# A nanobody against a Novosphingobium monooxygenase

The starting design is a nanobody modelled with its CDR3 against the strands of an antibiotic biosynthesis monooxygenase from Novosphingobium, and its CDR1 and CDR2 over a neighbouring helix and loop. All structures and outcomes here come from computer prediction, with nothing measured.

Target: MTFAKQYVLTAAEDKVTDLKLALLALAIRVRSIPGASGVEVLQDRDDPANFLFIEHWDSAEAHQSGGKLLGKEAFAPIMGAIGAPPKAYSLDSLMD

Starting nanobody: EVQLVESGGGLVQAGGSLRLSCVASGIGFIGIVMAWYRQPPGNERDWVATIFSEKAYYADSVKGRFTVSRDNAKNTLYLQMNSLEPEDTATYYCWDMLIDIWGQGTLVTVSS

This is the structural model for those sequences.
């Protein structure tokens, strides 16, 4: 059964563009990790400060191993752009 | 591989203080996004606090009373809990959000 990790992120005031760019850059990094099968970066049409970042992984183990390959530098632009704590969900992908 | 171990729980009277620790054991380190959750008896886990590198966020119910911090040299996440109330009684868990691992929890009981 494949694994998905969903993050909900809210941009700080005047940081919507910064967060968008940071998430797109992170998506490129995650897509290159062995075991990552896809990444979706979504912006809420009714609240442009609100984003979803959804990672698809071959397994939960692949996700745990892949997460360790990312350094603090990958997350620094995101940290500088969010205005609320990120929320995270660990999910089974039911349509795979 | 990475294990998170909470400690510092115990029995305390209302108005008292406790400091919880969460240590990455084995070959590991405290990650960039860490959180504290708590599970009151018979209830679901509730969010308490999140630390993202050096920025901290708190649930309204603990704001002003609890402080989350980290010591990267010791691979340790802390939760300082002051002005404890009986409603704070719960098992407290630390969580590494990015690699999705949980500790086994430490029980805090606040008596009136």

Residues are numbered sequentially, without an antibody numbering scheme. The binder's Ile32 and Phe52 cover the target's helical stretch from Lys72 to Met79, while its Trp47, Thr50 and Tyr57 gather around the target's Pro85. In CDR3, Met97 and Leu98 lie against the target's Tyr7, and Asp100 forms a salt bridge with its Lys5.

Every substitution is in the binder. Each mutant is built from and compared with the reference, the best design so far.

## The target's proline loop and nearby strands

Does a mutant with tyrosine in place of Glu54, asparagine in place of Lys55, methionine in place of Tyr57 and phenylalanine in place of Ile101 lose affinity? Yes, predicted affinity falls, and the reference stays. In the reference, Lys55 hydrogen-bonds to the backbone of the target's Met79 and Tyr57 covers its Ala84 and Pro85, while the other two positions make little contact. Asparagine may be too short for that bond, but the mutant cannot be placed reliably enough to tell.

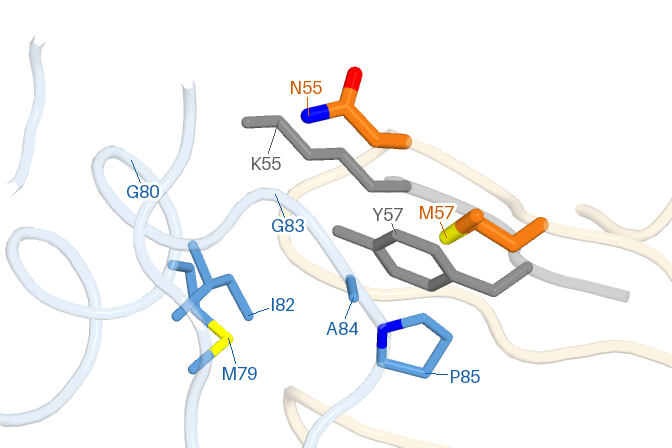
Methionine for Tyr57 and asparagine for Lys55 near the target's Met79, Ala84 and Pro85, with old side chains gray, new ones orange and target residues blue. The close-ups each come from a single predicted structure, whose polar contacts are dashed; the text counts only contacts that most of the models share.

How does a mutant with aspartate in place of Glu54, serine in place of Tyr57 and leucine in place of Met97 compare? It probably underperforms the reference and is dropped. Its position on the target is uncertain. Serine offers little surface to Pro85, and branched leucine may fit differently where Met97 meets the target's Tyr7, Pro86 and Ala88.

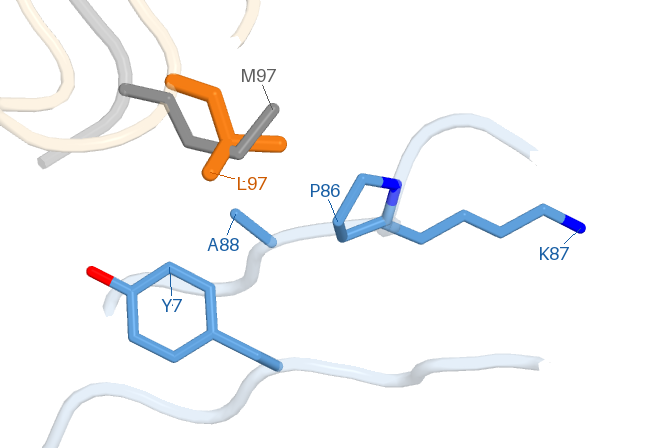
Leucine for Met97 beside the target's Tyr7, Pro86 and Ala88.

How do arginine in place of Lys55 and leucine in place of Ile99 alter recognition of the target? Predicted recognition is about the same, so neither is kept. Arg55 hydrogen-bonds to the backbone of the target's Ile82 as well as Met79. Leu99 still touches the target's Gly67 but loses the backbone bond to Gln64, and the binder's Phe52 leaves Ile78. Gains and losses may cancel.

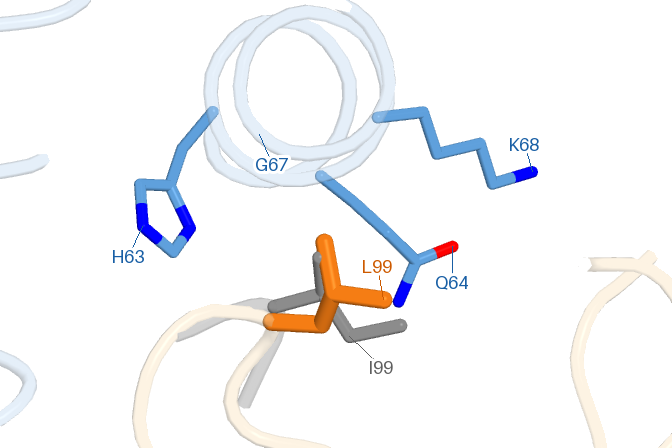
Leucine for Ile99 beside the target's Gln64 and Gly67.

Is affinity lost with valine in place of Ile32, methionine in place of Tyr57 and valine in place of Met97? Yes, it is predicted to weaken, and the reference stands. All three trim side chains that touch the target, at Lys72 and Phe75, at Pro85 and at Tyr7 respectively. Their combined loss of surface may matter, though no dependable arrangement emerges to show it.

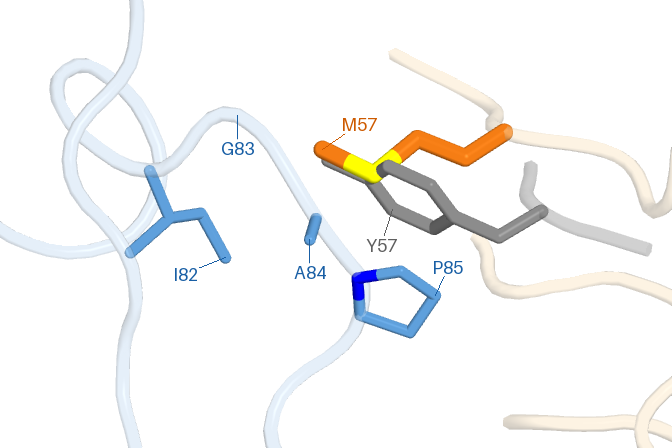
Methionine for Tyr57 beside the target's Ile82 to Pro85.

## The helix from Lys72 to Met79 and its flanks

How does a mutant fare with lysine in place of Phe29, valine in place of Ile32, glutamate in place of Ser53 and leucine in place of Ile99? It probably outperforms the reference and replaces it, with all four carried forward. Ser53 rested against the target's Met79, whereas Glu53 forms a salt bridge with its Lys72, a plausible source of the gain. The binder's Phe52 shifts towards Lys72 and Ala76, leaving Ile78, Ile82 and Pro86. Leu99 lies along the target's Gln64, Gly67 and Lys68. Val32 keeps Lys72 but loses Phe75, and position 29 makes no steady contact before or after.

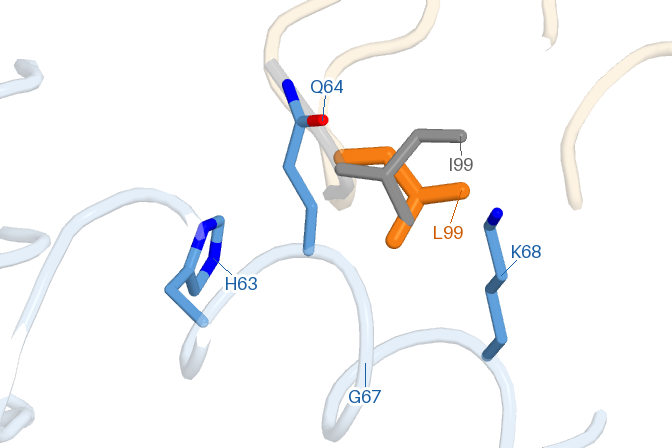
Leucine for Ile99 beside the target's Gln64, Gly67 and Lys68.

What happens to recognition with tryptophan in place of Glu53, aspartate in place of Tyr57, arginine in place of Leu98 and glycine in place of Asp100? Predicted recognition worsens greatly, and the mutant, which has no trustworthy placement, is discarded. It removes the acidic partners of the target's Lys72 and Lys5. It also puts charges where nonpolar surfaces met, at the target's Pro85 and between its Tyr7 and Phe75. Any of these could contribute.

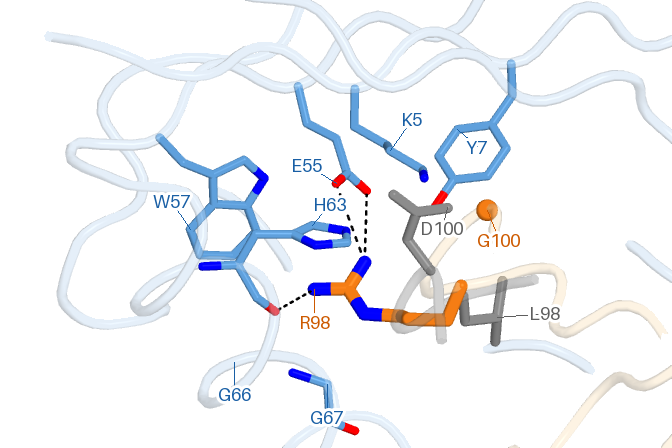
Arginine for Leu98 and glycine for Asp100 near the target's Lys5, Tyr7 and His63.

Do aspartate in place of Glu53, phenylalanine in place of Tyr57 and isoleucine in place of Met97 cost affinity? Yes, computed affinity drops, so the reference is unchanged. Asp53 keeps the salt bridge to the target's Lys72, and Phe57 spreads over its Ile82 to Pro85. However, Ile97 retains only the backbone bond to Lys5, giving up Tyr7, Pro86 and Ala88. The binder's Leu99 also loses its bond to Gln64 and its contact with Lys68, and Phe52 leaves Lys72. These scattered losses may outweigh the gains.

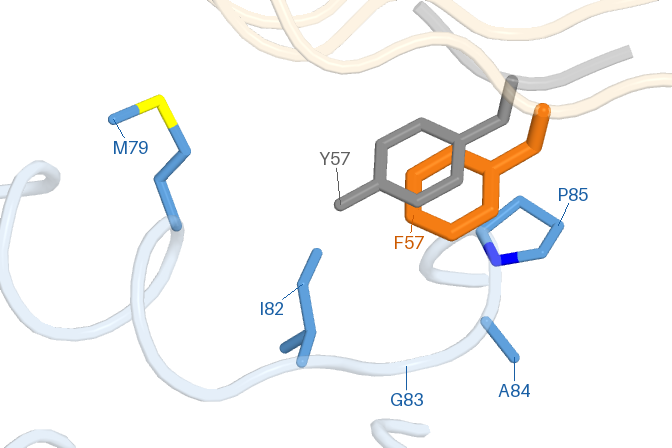
Phenylalanine for Tyr57 beside the target's Ile82 to Pro85.

Where does a mutant stand with tyrosine in place of Phe52, leucine in place of Tyr57, leucine in place of Met97 and serine in place of Leu98? It probably falls far below the reference and is set aside. The model cannot dock it with certainty. Phe52 lies on the target's Lys72, Phe75, Ala76 and Met79, where an added hydroxyl may lack a partner, and serine offers far less cover than Leu98 for the target's Tyr7 and Phe75.

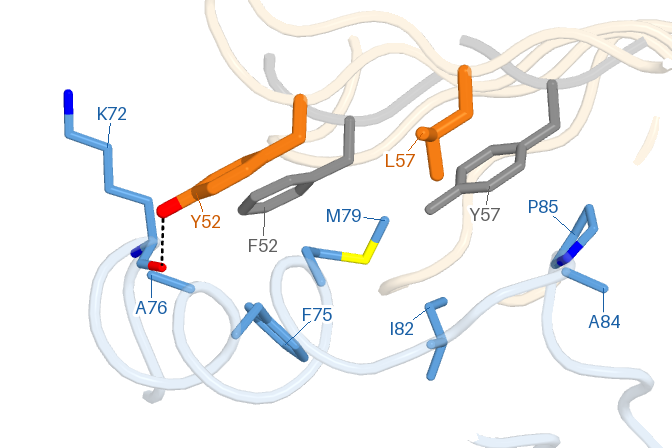
Tyrosine for Phe52 and leucine for Tyr57 near the target's Phe75, Met79 and Pro85.

How is recognition affected by isoleucine in place of Val32, tryptophan in place of Thr50 and tyrosine in place of Lys55? It is predicted to be much worse, and none is kept. The complex is too uncertain to read, but isoleucine merely restores the starting residue, which casts suspicion on the rings. Thr50 only grazes the target's Pro85 and may have no room to grow, while tyrosine may not reproduce Lys55's bond to the Met79 backbone.

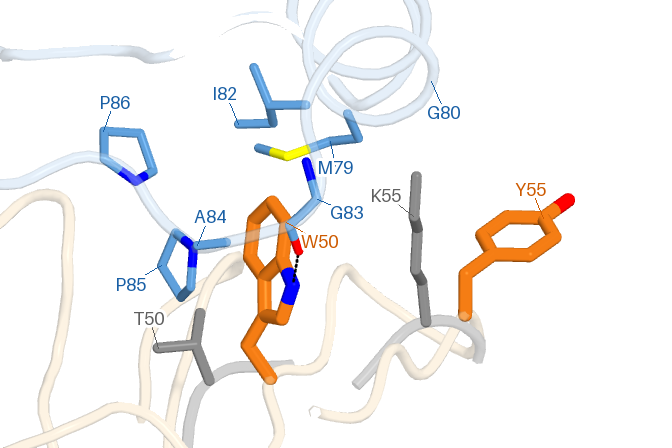
Tryptophan for Thr50 and tyrosine for Lys55 near the target's Met79 and Pro85.

## The strands bearing Lys5 and Ser90

Does affinity fall with methionine in place of Tyr57, valine in place of Met97 and isoleucine in place of Leu98? No, predicted affinity rises, and this becomes the reference. Met57 extends across the target's Ile82 to Pro85, and the binder's Val33 picks up Met79. Val97 keeps only its backbone bond to the target's Lys5. Ile98 also bonds to Lys5, where Leu98 bonded to His63, and still meets Tyr7 and Phe75. The binder's Asp100 loses its salt bridge. Met57 and Val97 appeared together in an earlier, weaker mutant, so their value seems to depend on the surrounding sequence.

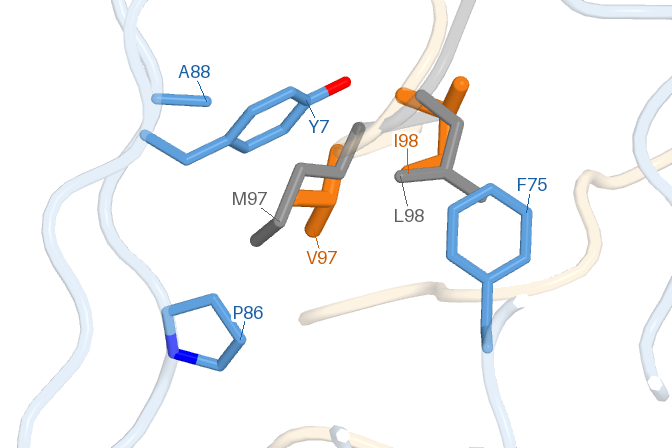
Isoleucine for Leu98 and valine for Met97 near the target's Tyr7, Phe75 and Pro86.

How do serine in place of Thr50 and alanine in place of Asp100 measure up? The mutant probably underperforms the reference by a wide margin and is dropped. Alanine cannot make aspartate's side-chain hydrogen bond to the target's Ser90, and serine lacks a methyl group where Thr50 brushes its Met79, Pro85 and Pro86. With no reliable model of the complex, these modest contacts do not explain so large a fall.

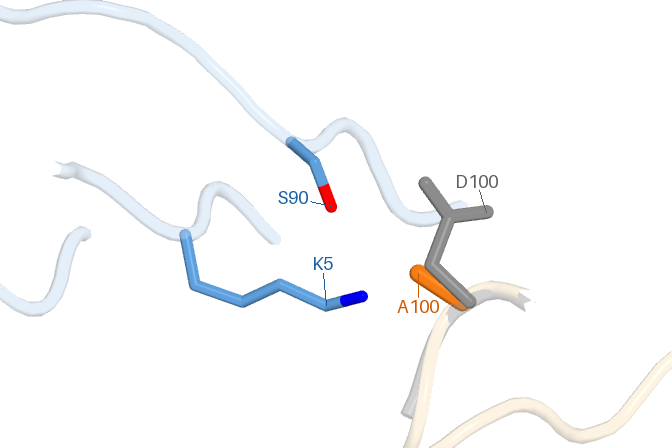
Alanine for Asp100, laid onto the earlier design's pose, near the target's Lys5 and Ser90.

How does recognition change with glutamate in place of Thr50, glycine in place of Glu53, leucine in place of Ile98 and glycine in place of Asp100? It deteriorates sharply in the prediction, and the reference holds. No clear binding position emerges. Leucine served at 98 before, so likelier causes include the lost salt bridge to the target's Lys72 and a new charge beside its prolines. The bond to Ser90 is also at stake.

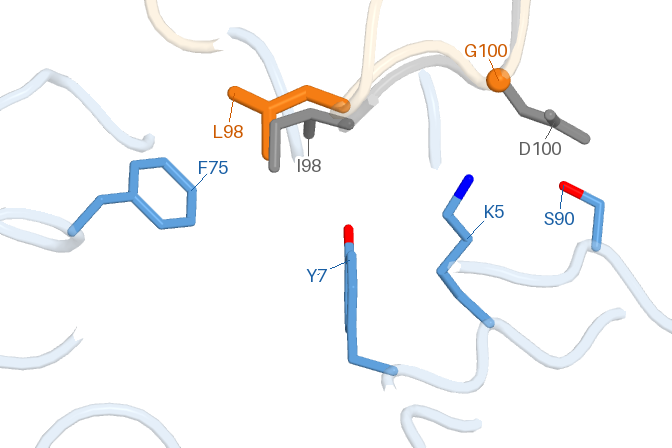
Leucine for Ile98 and glycine for Asp100, laid onto the earlier design's pose, near the target's Lys5, Tyr7, Phe75 and Ser90.

Is the binder weaker with arginine in place of Lys55 and glycine in place of Asp100? No, it gains predicted affinity, and both enter the reference. Lys55 has no steady contact by this stage, whereas Arg55 lightly touches the target's Met79 and Gly80. Gly100 gives up the bond to the target's Ser90, and the binder's Leu99 settles against Gln64. The contacts do not clearly explain the gain, but the aspartate appears dispensable here.

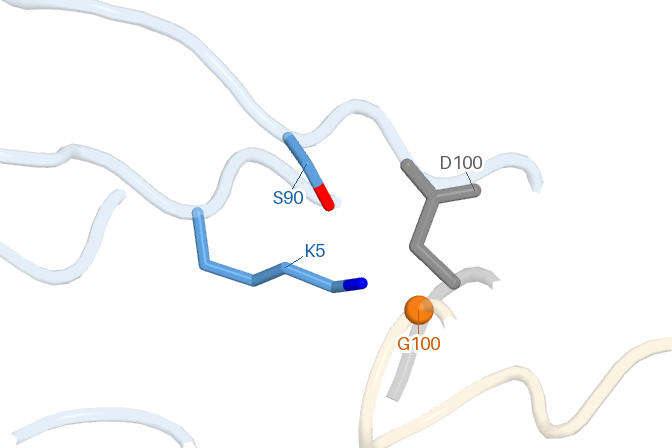
Glycine for Asp100 near the target's Lys5 and Ser90.

How does a mutant with phenylalanine in place of Leu99 and isoleucine in place of Gly100 compare? It is probably far poorer than the reference and goes no further. Leu99 lies against the target's Gln64, Gly67 and Lys68, and Gly100 skims its Lys5 and Ser90. Enlarging both may crowd CDR3 out of this space, though the mutant's placement is unresolved.

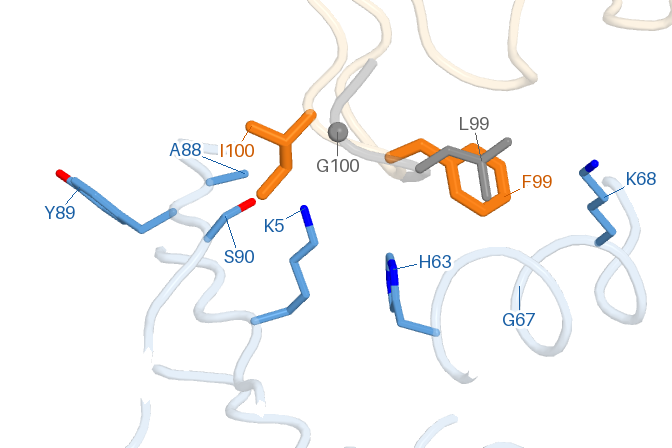
Phenylalanine for Leu99 and isoleucine for Gly100 near the target's Lys5, Gly67 and Ser90.

## Around the target's Phe75

Is recognition altered by lysine in place of Ile27, methionine in place of Val32, tyrosine in place of Ile98 and leucine in place of Ile101? Predicted recognition is essentially unchanged, so the reference stays. Met32 meets the same target residues as valine, Gly71, Lys72 and Phe75, while positions 27 and 101 make little or no contact. Tyr98 reaches further, touching the target's Gly67 and Leu70 and hydrogen-bonding to Tyr7 and His63. Yet positions 97 and 98 both lose their backbone bonds to Lys5, which may offset that reach.

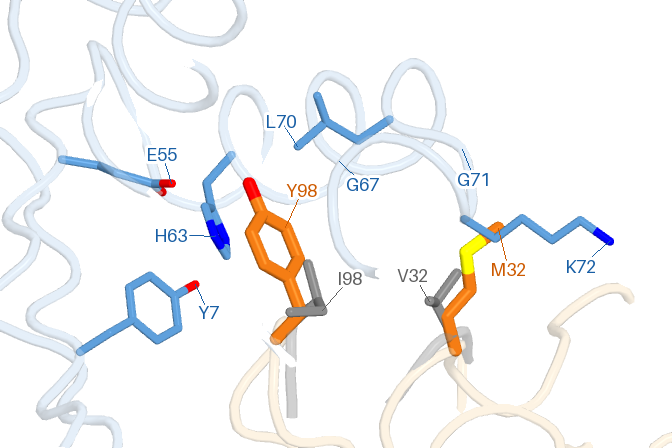
Tyrosine for Ile98 and methionine for Val32 near the target's Tyr7, His63 and Lys72.

Does affinity suffer with glutamate in place of Val32, isoleucine in place of Val33 and glutamine in place of Ile98? No, modelled affinity improves, and all three are carried forward. Ile33 adds the target's Phe75 to its contact with Met79. Glu32 keeps valine's neighbours and may benefit from Lys72's positive charge, though no salt bridge appears. Gln98 keeps the backbone bond to the target's Lys5 but loses Tyr7, Phe75 and the bond to His63, which suggests that the gain lies in CDR1.

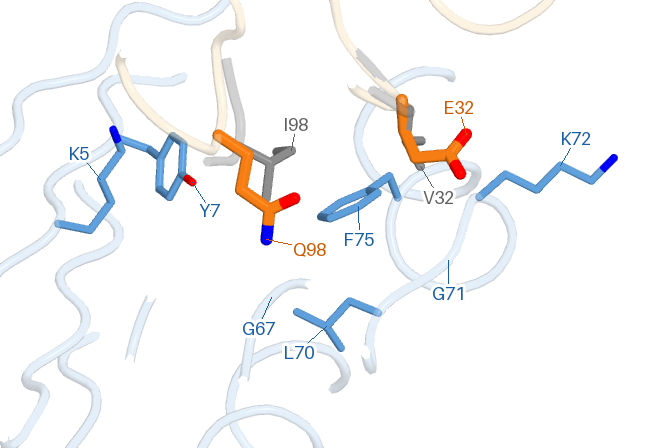
Glutamine for Ile98 and glutamate for Val32 near the target's Lys5, Lys72 and Phe75.

How does a mutant perform with tyrosine in place of Thr50, aspartate in place of Arg55 and tryptophan in place of Gln98? It probably trails the reference badly and is discarded. With its docking in doubt, crowding is only a guess: tyrosine may be too large beside the target's Pro85 and Pro86, and tryptophan may disturb the backbone bond to Lys5. Aspartate also reverses the charge near the target's Met79 and Gly80.

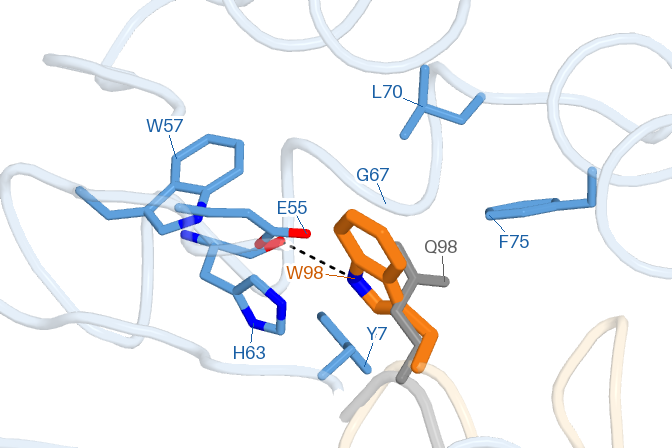
Tryptophan for Gln98 near the target's Tyr7, His63 and Phe75.

What do arginine in place of Phe52 and lysine in place of Arg55 do to recognition? Predicted recognition becomes far worse, and the reference remains. The mutant finds no convincing position, but earlier references carried Lys55, so Arg52 is the likelier cause. It swaps a ring covering the target's Phe75, Ala76 and Met79 for a positive charge next to its Lys72.

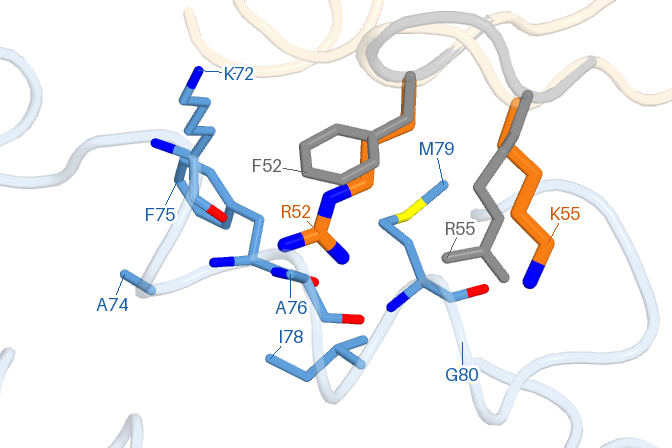
Arginine for Phe52 and lysine for Arg55, laid onto the earlier design's pose, near the target's Lys72, Phe75 and Met79.

## What this target wants

The best design overall is the mutant that introduced Glu32, Ile33 and Gln98. It also carries Lys29, Glu53, Arg55, Met57, Val97, Leu99 and Gly100. It is predicted to bind far better than the start, with a confidently modelled interface.

Final nanobody: EVQLVESGGGLVQAGGSLRLSCVASGIGKIGEIMAWYRQPPGNERDWVATIFEERAMYADSVKGRFTVSRDNAKNTLYLQMNSLEPEDTATYYCWDVQLGIWGQGTLVTVSS

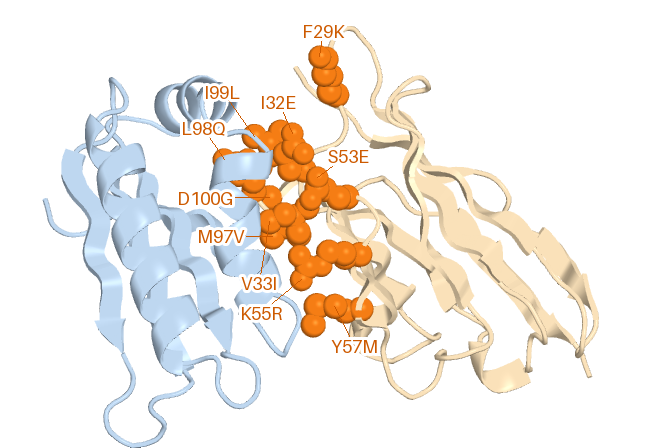
The final complex, with the target pale blue, the binder pale orange and side chains that differ from the start as orange spheres.

Since substitutions always came in groups, advice on single positions is inference. The predictions favor nonpolar cover for the target's Phe75 and Met79, supplied by the binder's Phe52 and Ile33, and an acidic partner for its Lys72, supplied by Glu53 with Glu32 nearby. They favor hydrophobic side chains on the target's Ile82 to Pro85 loop, from the binder's Met57 and Trp47, while its Trp95 meets the target's Ala88.

In CDR3, the predictions favor backbone hydrogen bonds from positions 97 and 98 to the target's Lys5, with some freedom of side chain at 98. Leucine at 99 suits the target's Gln64, and glycine is enough at 100.

They argue against replacing the binder's Thr50 or Phe52, removing the acid at 53, or enlarging 99 and 100 together. Every mutant that did so is predicted to bind far worse than its reference.